Scientist: The target is a Pseudomonas sugar-binding protein, or possibly one domain of it, and the binder is a 122-residue nanobody.

Target sequence: MQGRLSESINARGEQTHFRYDARGYLIESERPDGRIDRYEVDAAGQLMRYIDPAQKKLQFRYNRSGRVVERLDASG

Starting nanobody: DVQLVESGGGSVQAGGSLRLSCAASGRAVSDIPMAWFRQAPGKEREFVVAILQLIGSTSYADSVKGRFTISVDNAKDTVYLQMNSLKPEDTAVYYCAANKRMGPFDSGFDYWGLGTQVTVSS

Predicted structure:
């Protein structure tokens, strides 16, 4: 079960839809053209993995200070 | 625990340019959502632009597209707003905002600066 939904509407009336998990962190956005961004977050809400509409993936790791210490993209 | 300090505001004639700065501490600006908002007298605060560098995402309000550009100096943990072709309706207090966590990019920010005044005269 996904968390709450919300939306943003630009000046042309085009909607982007946002989905959140039970913790309140963003996990998905649907662009006006129907394309999907997906977000995986850690317990603190920091972005661990992003999946773009073409299914390309970026992964991130953080140190205790909250700084990114590792970044991996789909090509390595 | 994120602290934000804006600077660079001032007065300029219509058609002019200004560059705002937002110095951040507590977190790397490269790693968290950052945004600019503005509030004109008698109006509600409105979204201007947001950036999340980790994924290369930048989103501008329609009213500023093509005129405003957000950029970042990661070594200084500073976010900039370059405002070109300024109009009287751009007159507002401009606020820098940040989150430590993923949320909507155009709302729901937890950390705010005190703002910097921009005045555009005709």
């Amino acid at each position: 079960m996904q968390g709450r939904l919300s939306e943003s509407i630009n000046a042309r009336g085009e909607q982007t839809h946002f989905r959140y998990d039970a913790r309140g962190y963003l996990i998905e956005s649907e662009r006006p053209d129907g394309r999907i961004d997906r977000y995986e977050v850690d317990a603190a809400g920091q972005l661990m993995r992003y999946i773009d509409p073409a299914q390309k993936k970026l992964q991130f790791r953080y140190n205790r200070s909250g700084r990114v210490v590792e970044r991996l993209d789909a090509s390595g | 625990d994120v602290q934000l300090v804006e600077s660079g505001g001032g007065s300029v004639q219509a058609g002019g340019s200004l560059r705002l700065s937002c110095a951040a501490s507590g977190r790397a600006v490269s790693d968290i959502p950052m945004a600019w908002f503005r509030q004109a007298p008698g109006k509600e605060r409105e979204f201007v632009v947001a950036i999340l560098q980790l994924i290369g995402s930048t989103s501008y309000a329609d009213s500023v597209k093509g005129r405003f550009t957000i950029s970042v100096d990661n070594a200084k943990d500073t976010v900039y707003l370059q405002m070109n072709s300024l109009k009287p309706e751009d007159t507002a207090v401009y606020y820098c905002a940040a989150n430590k966590r993923m949320g909507p990019f155009d709302s729901g920010f937890d950390y705010w600066g005190l703002g910097t005044q921009v005045t555009v005269s005709s």

What is the site like?

Colleague: It offers aromatic and aliphatic side chains on strands, including Tyr39, Val41, Tyr50 and Phe60, alongside loop residues such as Tyr25, Leu47 and Val68. Numbering is sequential along each chain, not by an antibody scheme. All structures and binding changes here are computed, not measured, and reflect how a structure prediction model rates each variant's interface.

Scientist: Take G103R. The binder's Gly103, in CDR3, only grazes the target's Tyr20 and Leu26.

Colleague: Predicted binding is reduced. Arg103 finds no steady partner, and the binder's Leu54 loses a backbone hydrogen bond to the target's Arg71. The loop may need glycine's small size or flexibility here.

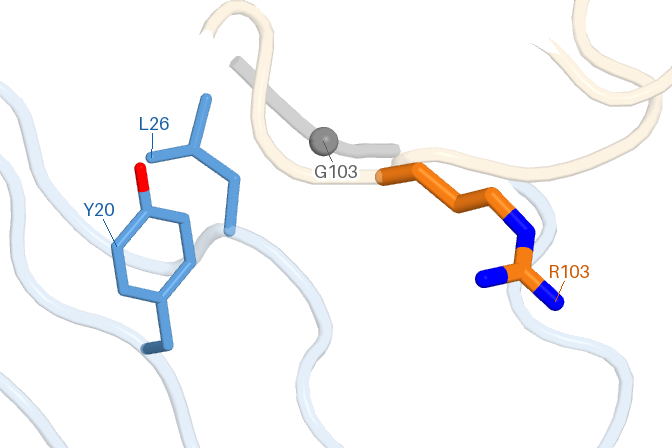
G103R near the target's Tyr20 and Leu26, with the old side chain gray, the new one orange and target residues blue. Here and below, any dashes link polar atoms that lie close in one sampled model; the text goes by what most predictions agree on, which may be fewer bonds.

Scientist: What about F109M? Phe109, also in CDR3, has no consistent contact with the target.

Colleague: It comes out behind the starting design in the prediction, with no reliable placement on the target. Contacts don't explain that, though the ring might support the loop from within the nanobody.

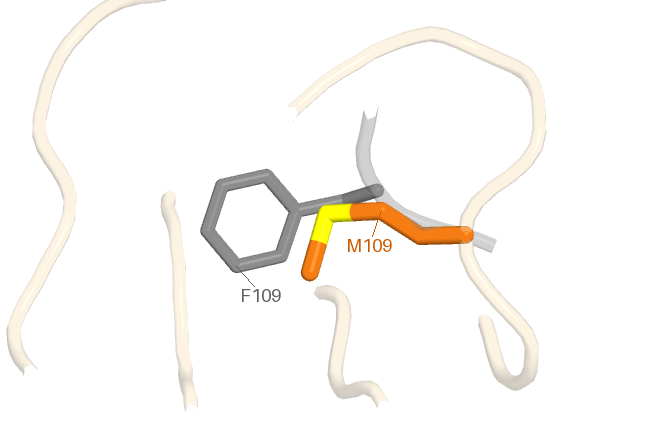
F109M, with no target residue near enough to draw.

Scientist: And R101I? CDR3's Arg101 rests against the target's Tyr25 and Gly45.

Colleague: That is predicted to be very harmful, and the model cannot settle on a binding arrangement. Isoleucine branches right beside the backbone, which may be awkward so close to the target.

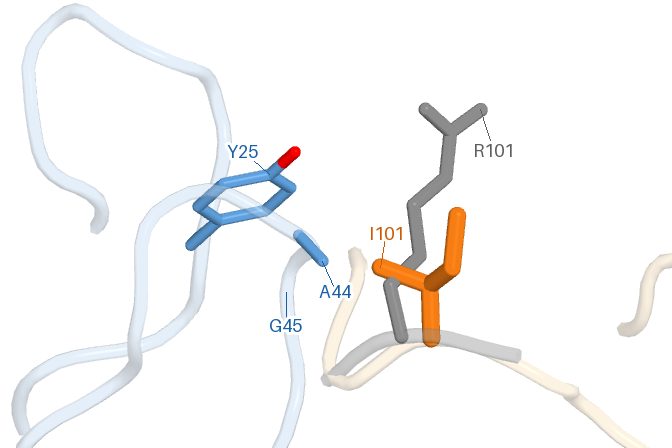
R101I beside the target's Tyr25, Ala44 and Gly45.

Scientist: M102P/S107R changes two CDR3 residues. Met102 lies against the target's Leu26, Tyr39, Val41 and Leu47, with backbone-to-backbone hydrogen bonds to Leu26 and Gly45. Ser107 has no steady contact.

Colleague: The pair underperforms in silico, and its placement is uncertain. Proline has no backbone NH to donate a hydrogen bond, which could matter, but neither mutation can be blamed separately.

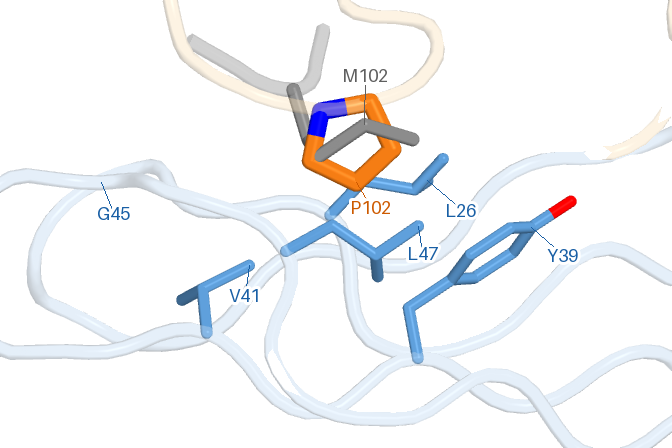
M102P among the target's Leu26, Tyr39, Val41, Gly45 and Leu47.

Scientist: How about M102L/G103I, replacing that same methionine and the glycine near the target's Tyr20 and Leu26?

Colleague: It is expected to reduce affinity sharply, and no dependable pose emerges. Two adjacent branched side chains may crowd the loop. That fits the idea that position 103 has little room, without isolating it.

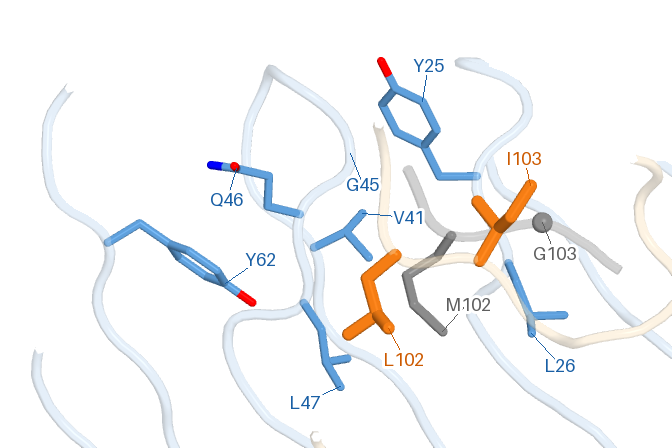
M102L/G103I laid onto the earlier design's pose, near the target's Tyr25, Leu26, Val41, Gly45, Gln46, Leu47 and Tyr62.

Scientist: In CDR1, Asp31 sits against the target's Val68 and hydrogen-bonds to its backbone. What does D31N do?

Colleague: Predicted binding drops. Asn31 instead touches Tyr62 and bonds to the backbone of Gly66, while the binder's Arg27, Leu54 and Met102 each lose a packing contact. Swapping a carboxylate oxygen for a hydrogen-bond donor probably favors a different partner, nudging the whole interface.

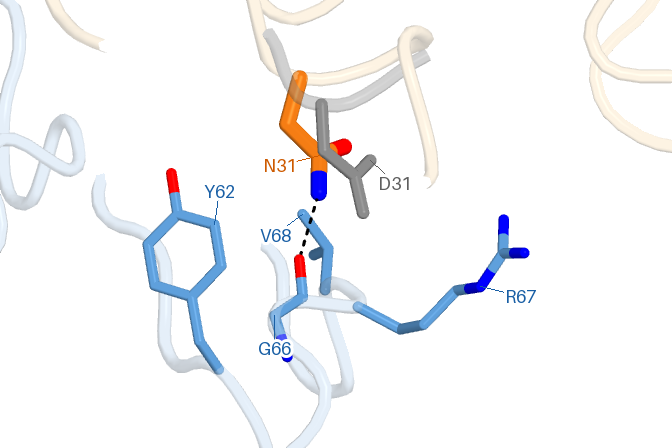
D31N with the target's Tyr62, Gly66, Arg67 and Val68.

Scientist: Consider K100I/M102P in CDR3. Lys100 just brushes the target's Gln46, and Met102 has its hydrophobic contacts and backbone bonds.

Colleague: This variant comes out ahead in the prediction and becomes the current lead. Ile100 lightly touches Ala44, Gly45 and Gln46. Pro102 keeps Tyr39, Val41 and Leu47 but gives up Leu26 and the backbone bonds. The binder's Pro104 gains the target's Leu5 and Phe18, while its Phe105 leaves Leu26. A stiffer, reseated loop may repay the lost bonds, though the credit belongs to the pair.

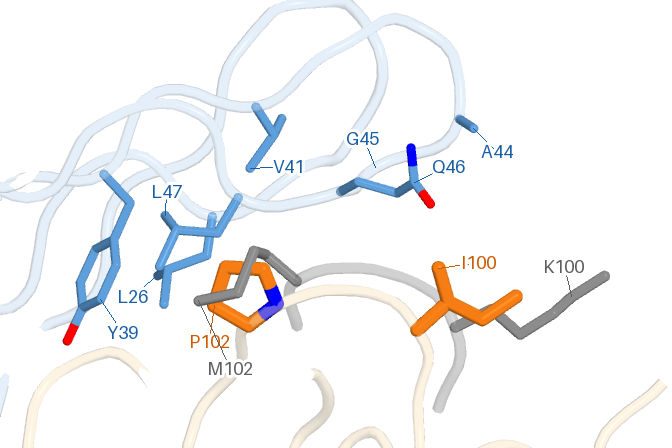
K100I/M102P against the target's Leu26, Tyr39, Val41, Ala44, Gly45, Gln46 and Leu47.

Scientist: From that lead, what about P102V/D106S? Pro102 covers the target's Tyr39, Val41 and Leu47, and Asp106, further along CDR3, skims Leu5 and Ser8.

Colleague: It falls far behind in the prediction, without a trustworthy pose. Valine is hydrophobic too, but lacks the ring that restrains the backbone. Losing the aspartate could also contribute.

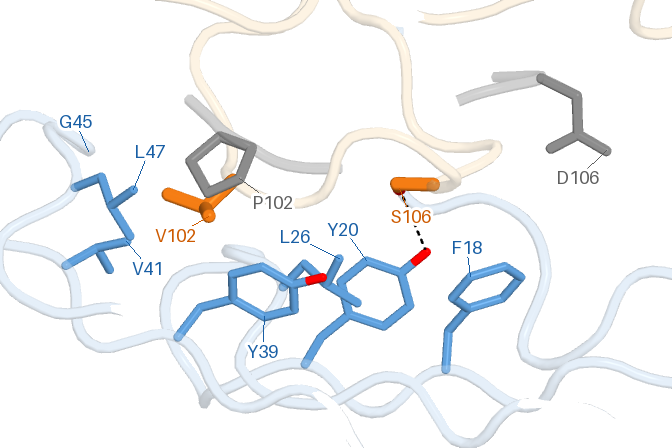
P102V/D106S near the target's Phe18, Tyr20, Leu26, Tyr39, Val41, Gly45 and Leu47.

Scientist: In the current lead, CDR1's Arg27 hydrogen-bonds to the target's Gln46 and lies against Gly66. How does R27S fare?

Colleague: Predicted binding is greatly reduced. Ser27 makes only a glancing contact with Arg67. It is probably too short to span the two target loops that arginine reaches.

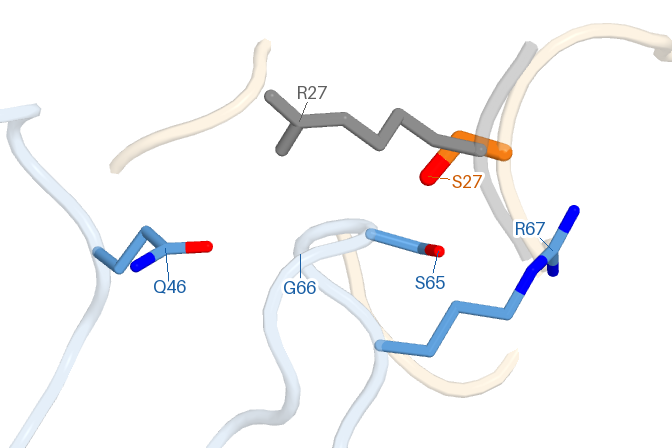
R27S near the target's Gln46, Ser65, Gly66 and Arg67.

Scientist: And L54K? Leu54, in CDR2, nestles against the target's Phe60 and Val68.

Colleague: The mutation is predicted to be strongly harmful, leaving the binder's position unresolved. A charged group is likely costly on this hydrophobic patch, especially a positive one near the target's Arg71.

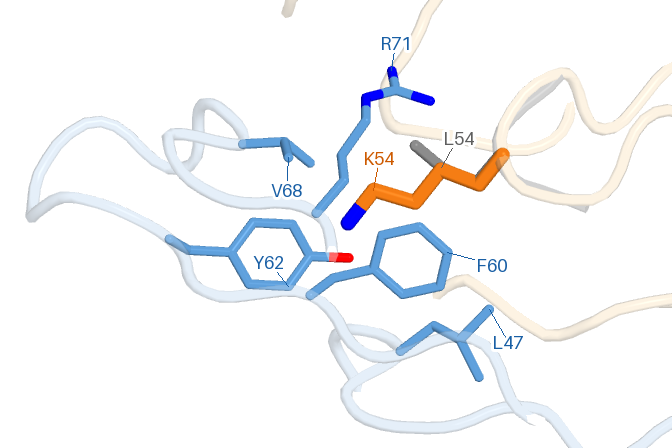
L54K laid onto the earlier design's pose, with the target's Leu47, Phe60, Tyr62, Val68 and Arg71.

Scientist: What of R101H/P102V? Arg101 meets the target's Tyr25 and Gly45, and Pro102 meets Tyr39, Val41 and Leu47.

Colleague: It underperforms the current lead in silico. His101 keeps only Tyr25, Val102 loses Val41, and the pose shifts. The binder's Leu54 and Pro104 pick up new contacts, but Arg27 loses its bond to Gln46 and Asp31 lets go of Val68. CDR3 changes thus seem able to dislodge CDR1.

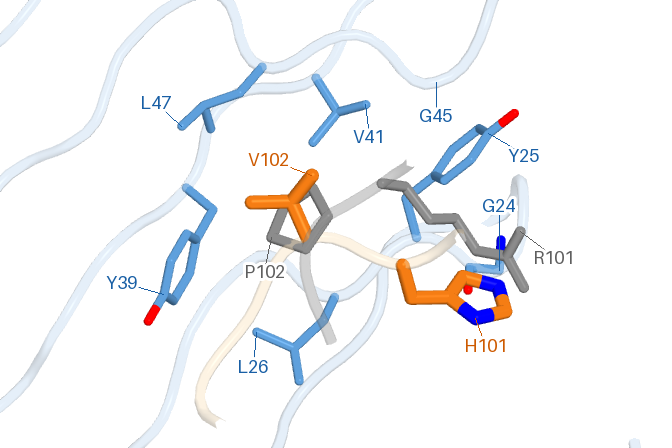
R101H/P102V with the target's Gly24, Tyr25, Leu26, Tyr39, Val41, Gly45 and Leu47.

Scientist: Ser107 in CDR3 now grazes the target's Leu5. What happens with S107G?

Colleague: Predicted binding is essentially unchanged, so the current lead stays. Gly107 brushes Gln2 and Leu5, suggesting that the serine hydroxyl contributes little.

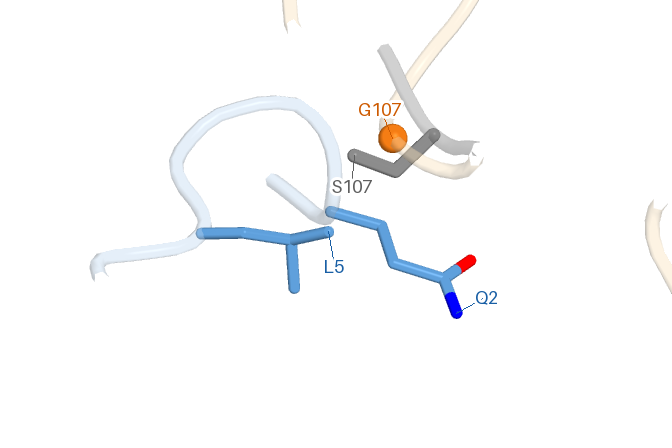
S107G beside the target's Gln2 and Leu5.

Scientist: L54D/P104Y alters both CDR2 and CDR3. Leu54 contacts the target's Phe60 and Val68, and Pro104 contacts Leu5 and Phe18.

Colleague: A large loss of affinity is expected, and no convincing pose appears. Aspartate puts a charge on the hydrophobic patch, as lysine does, while tyrosine adds bulk and removes a backbone restraint. Either could be responsible.

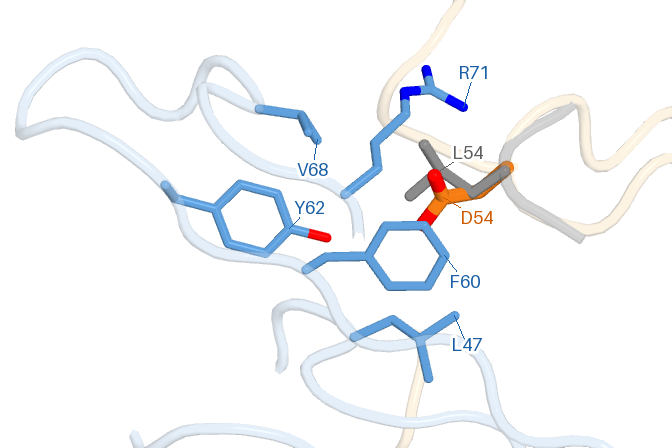
L54D laid onto the earlier design's pose, with the target's Leu47, Phe60, Tyr62, Val68 and Arg71.

Scientist: How does R27Y do, in place of the arginine reaching the target's Gln46 and Gly66?

Colleague: It underperforms badly in silico, with no clear placement. Taken with serine, this suggests that neither a hydroxyl nor bulk replaces arginine's flexible reach and charged, hydrogen-bonding tip.

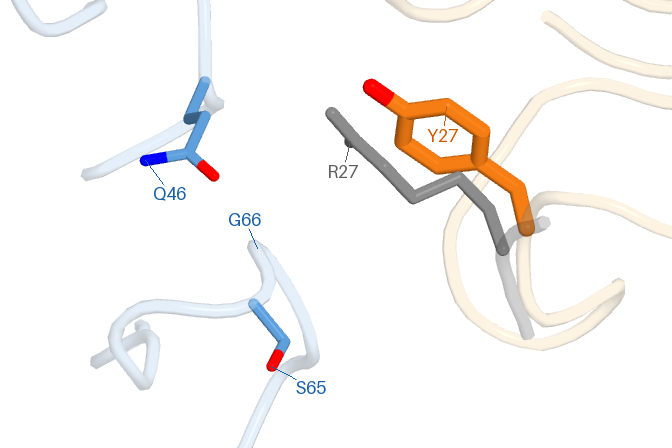
R27Y near the target's Gln46, Ser65 and Gly66.

Scientist: What about S107R by itself, where the serine has just that light touch on the target's Leu5?

Colleague: It is expected to enhance affinity, and becomes the current lead. Arg107 hydrogen-bonds to Ser6, Ser8 and the backbone of Glu7, although the binder's Pro104 loses Leu5. The longer side chain apparently reaches a stretch that serine cannot. Its earlier pairing with M102P has Lys100 rather than Ile100, so that neighbor seems to matter.

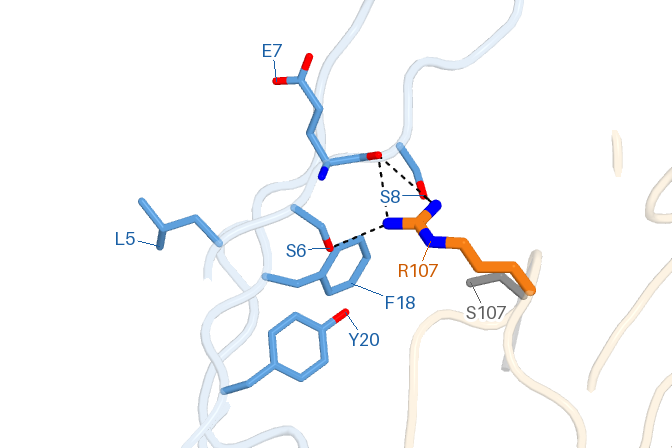
S107R with the target's Leu5, Ser6, Glu7, Ser8, Phe18 and Tyr20.

Scientist: On that background, what does R101A do? Arg101 still leans on the target's Tyr25 and Gly45.

Colleague: It is predicted to be helpful and is carried forward as the current lead. Ala101 keeps both contacts, even as the binder's Arg107 loses its bonds to Ser6 and Ser8. The contacts don't explain the gain, but a methyl group may be all this spot needs, without the awkward bulk of isoleucine or histidine.

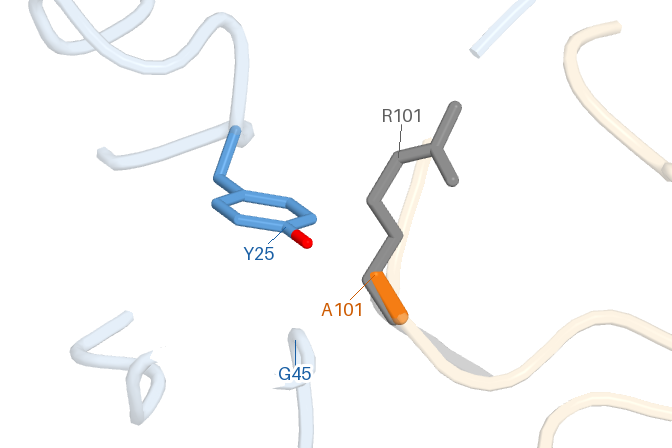
R101A against the target's Tyr25 and Gly45.

Scientist: Then P102M/D110S, both in CDR3? Pro102 sits on the target's Tyr39, Val41 and Leu47, while Asp110 has no lasting contact.

Colleague: Predicted binding falls steeply. Met102 recovers the Leu26 packing and both backbone bonds, and the binder's Arg27 gains a bond to the backbone of Ser65, but Pro104 loses Phe18. Ser110 makes no steady contact either. Extra hydrogen bonds are no guarantee, then. Loop shape may matter more, and either mutation could disturb it.

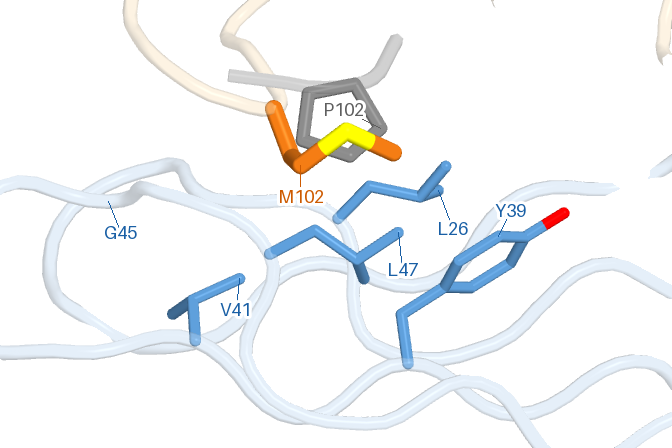
P102M among the target's Leu26, Tyr39, Val41, Gly45 and Leu47.

Scientist: And L54V, at the CDR2 leucine on the target's Phe60 and Val68?

Colleague: It comes out well behind in the prediction. Val54 keeps both partners, and the binder's Asp31 and Arg107 gain Tyr62 and Phe18. However, Arg27 loses Gln46 and Gly66, and Ile100 loses Gln46. The shorter side chain may reach its patch only by pulling the binder out of position.

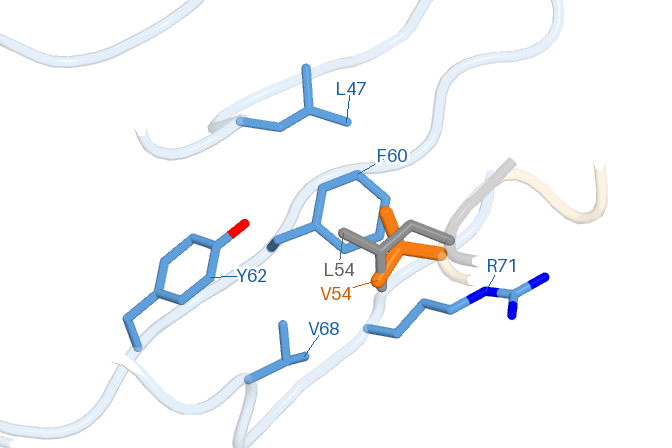
L54V with the target's Leu47, Phe60, Tyr62, Val68 and Arg71.

Scientist: What about R107K? In the current lead, Arg107 lies along the target's Leu5.

Colleague: That is predicted to be harmless but no real gain, so arginine stays. Lys107 also lies on Leu5, suggesting that a long, positively charged side chain suffices without arginine's particular hydrogen bonds.

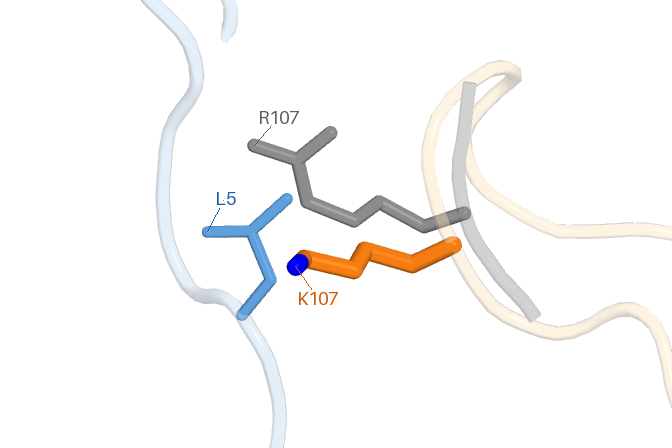
R107K beside the target's Leu5.

Scientist: Which design is best overall?

Colleague: The one carrying K100I/R101A/M102P/S107R. Its predicted binding is far better than the starting design's, with moderate confidence in the interface.

Final nanobody: DVQLVESGGGSVQAGGSLRLSCAASGRAVSDIPMAWFRQAPGKEREFVVAILQLIGSTSYADSVKGRFTISVDNAKDTVYLQMNSLKPEDTAVYYCAANIAPGPFDRGFDYWGLGTQVTVSS

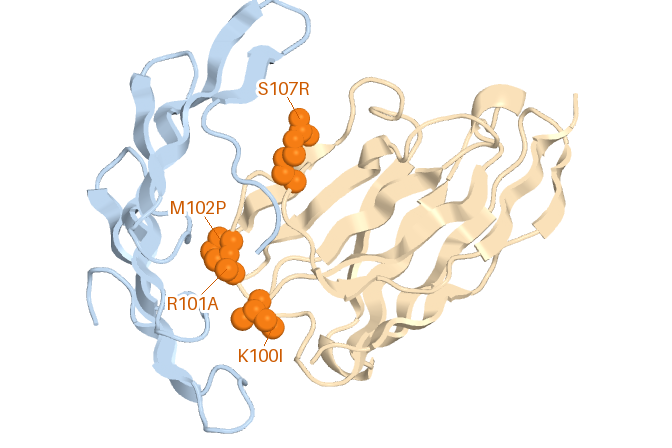
The final complex, with the target pale blue, the binder pale orange and side chains differing from the start as orange spheres.

Scientist: So what does this target want from a binder?

Colleague: In CDR3, the predictions favor a small Ala101 against the target's Tyr25 and Gly45, and Pro102 on Tyr39, Val41 and Leu47, accompanied by Ile100 against Gln46. They also favor Pro104 on Phe18 and arginine or lysine at 107 along Leu5.

In the other loops, they favor Arg27 spanning the target's Gln46 and Gly66, Asp31 bonding to the backbone of Val68, and Leu54 on Phe60 and Val68. The binder's Ile55 also meets Tyr50, while its Ala28 and framework Asp77 engage Arg67, the latter through a salt bridge, though no variant probes those three.

They argue against charge or a shorter side chain at binder position 54, serine or tyrosine at 27, asparagine at 31, isoleucine at 101, bulk at 103, and swapping Phe109 for methionine. Above all, they favor changes that keep all three loops seated together over ones that simply add contacts.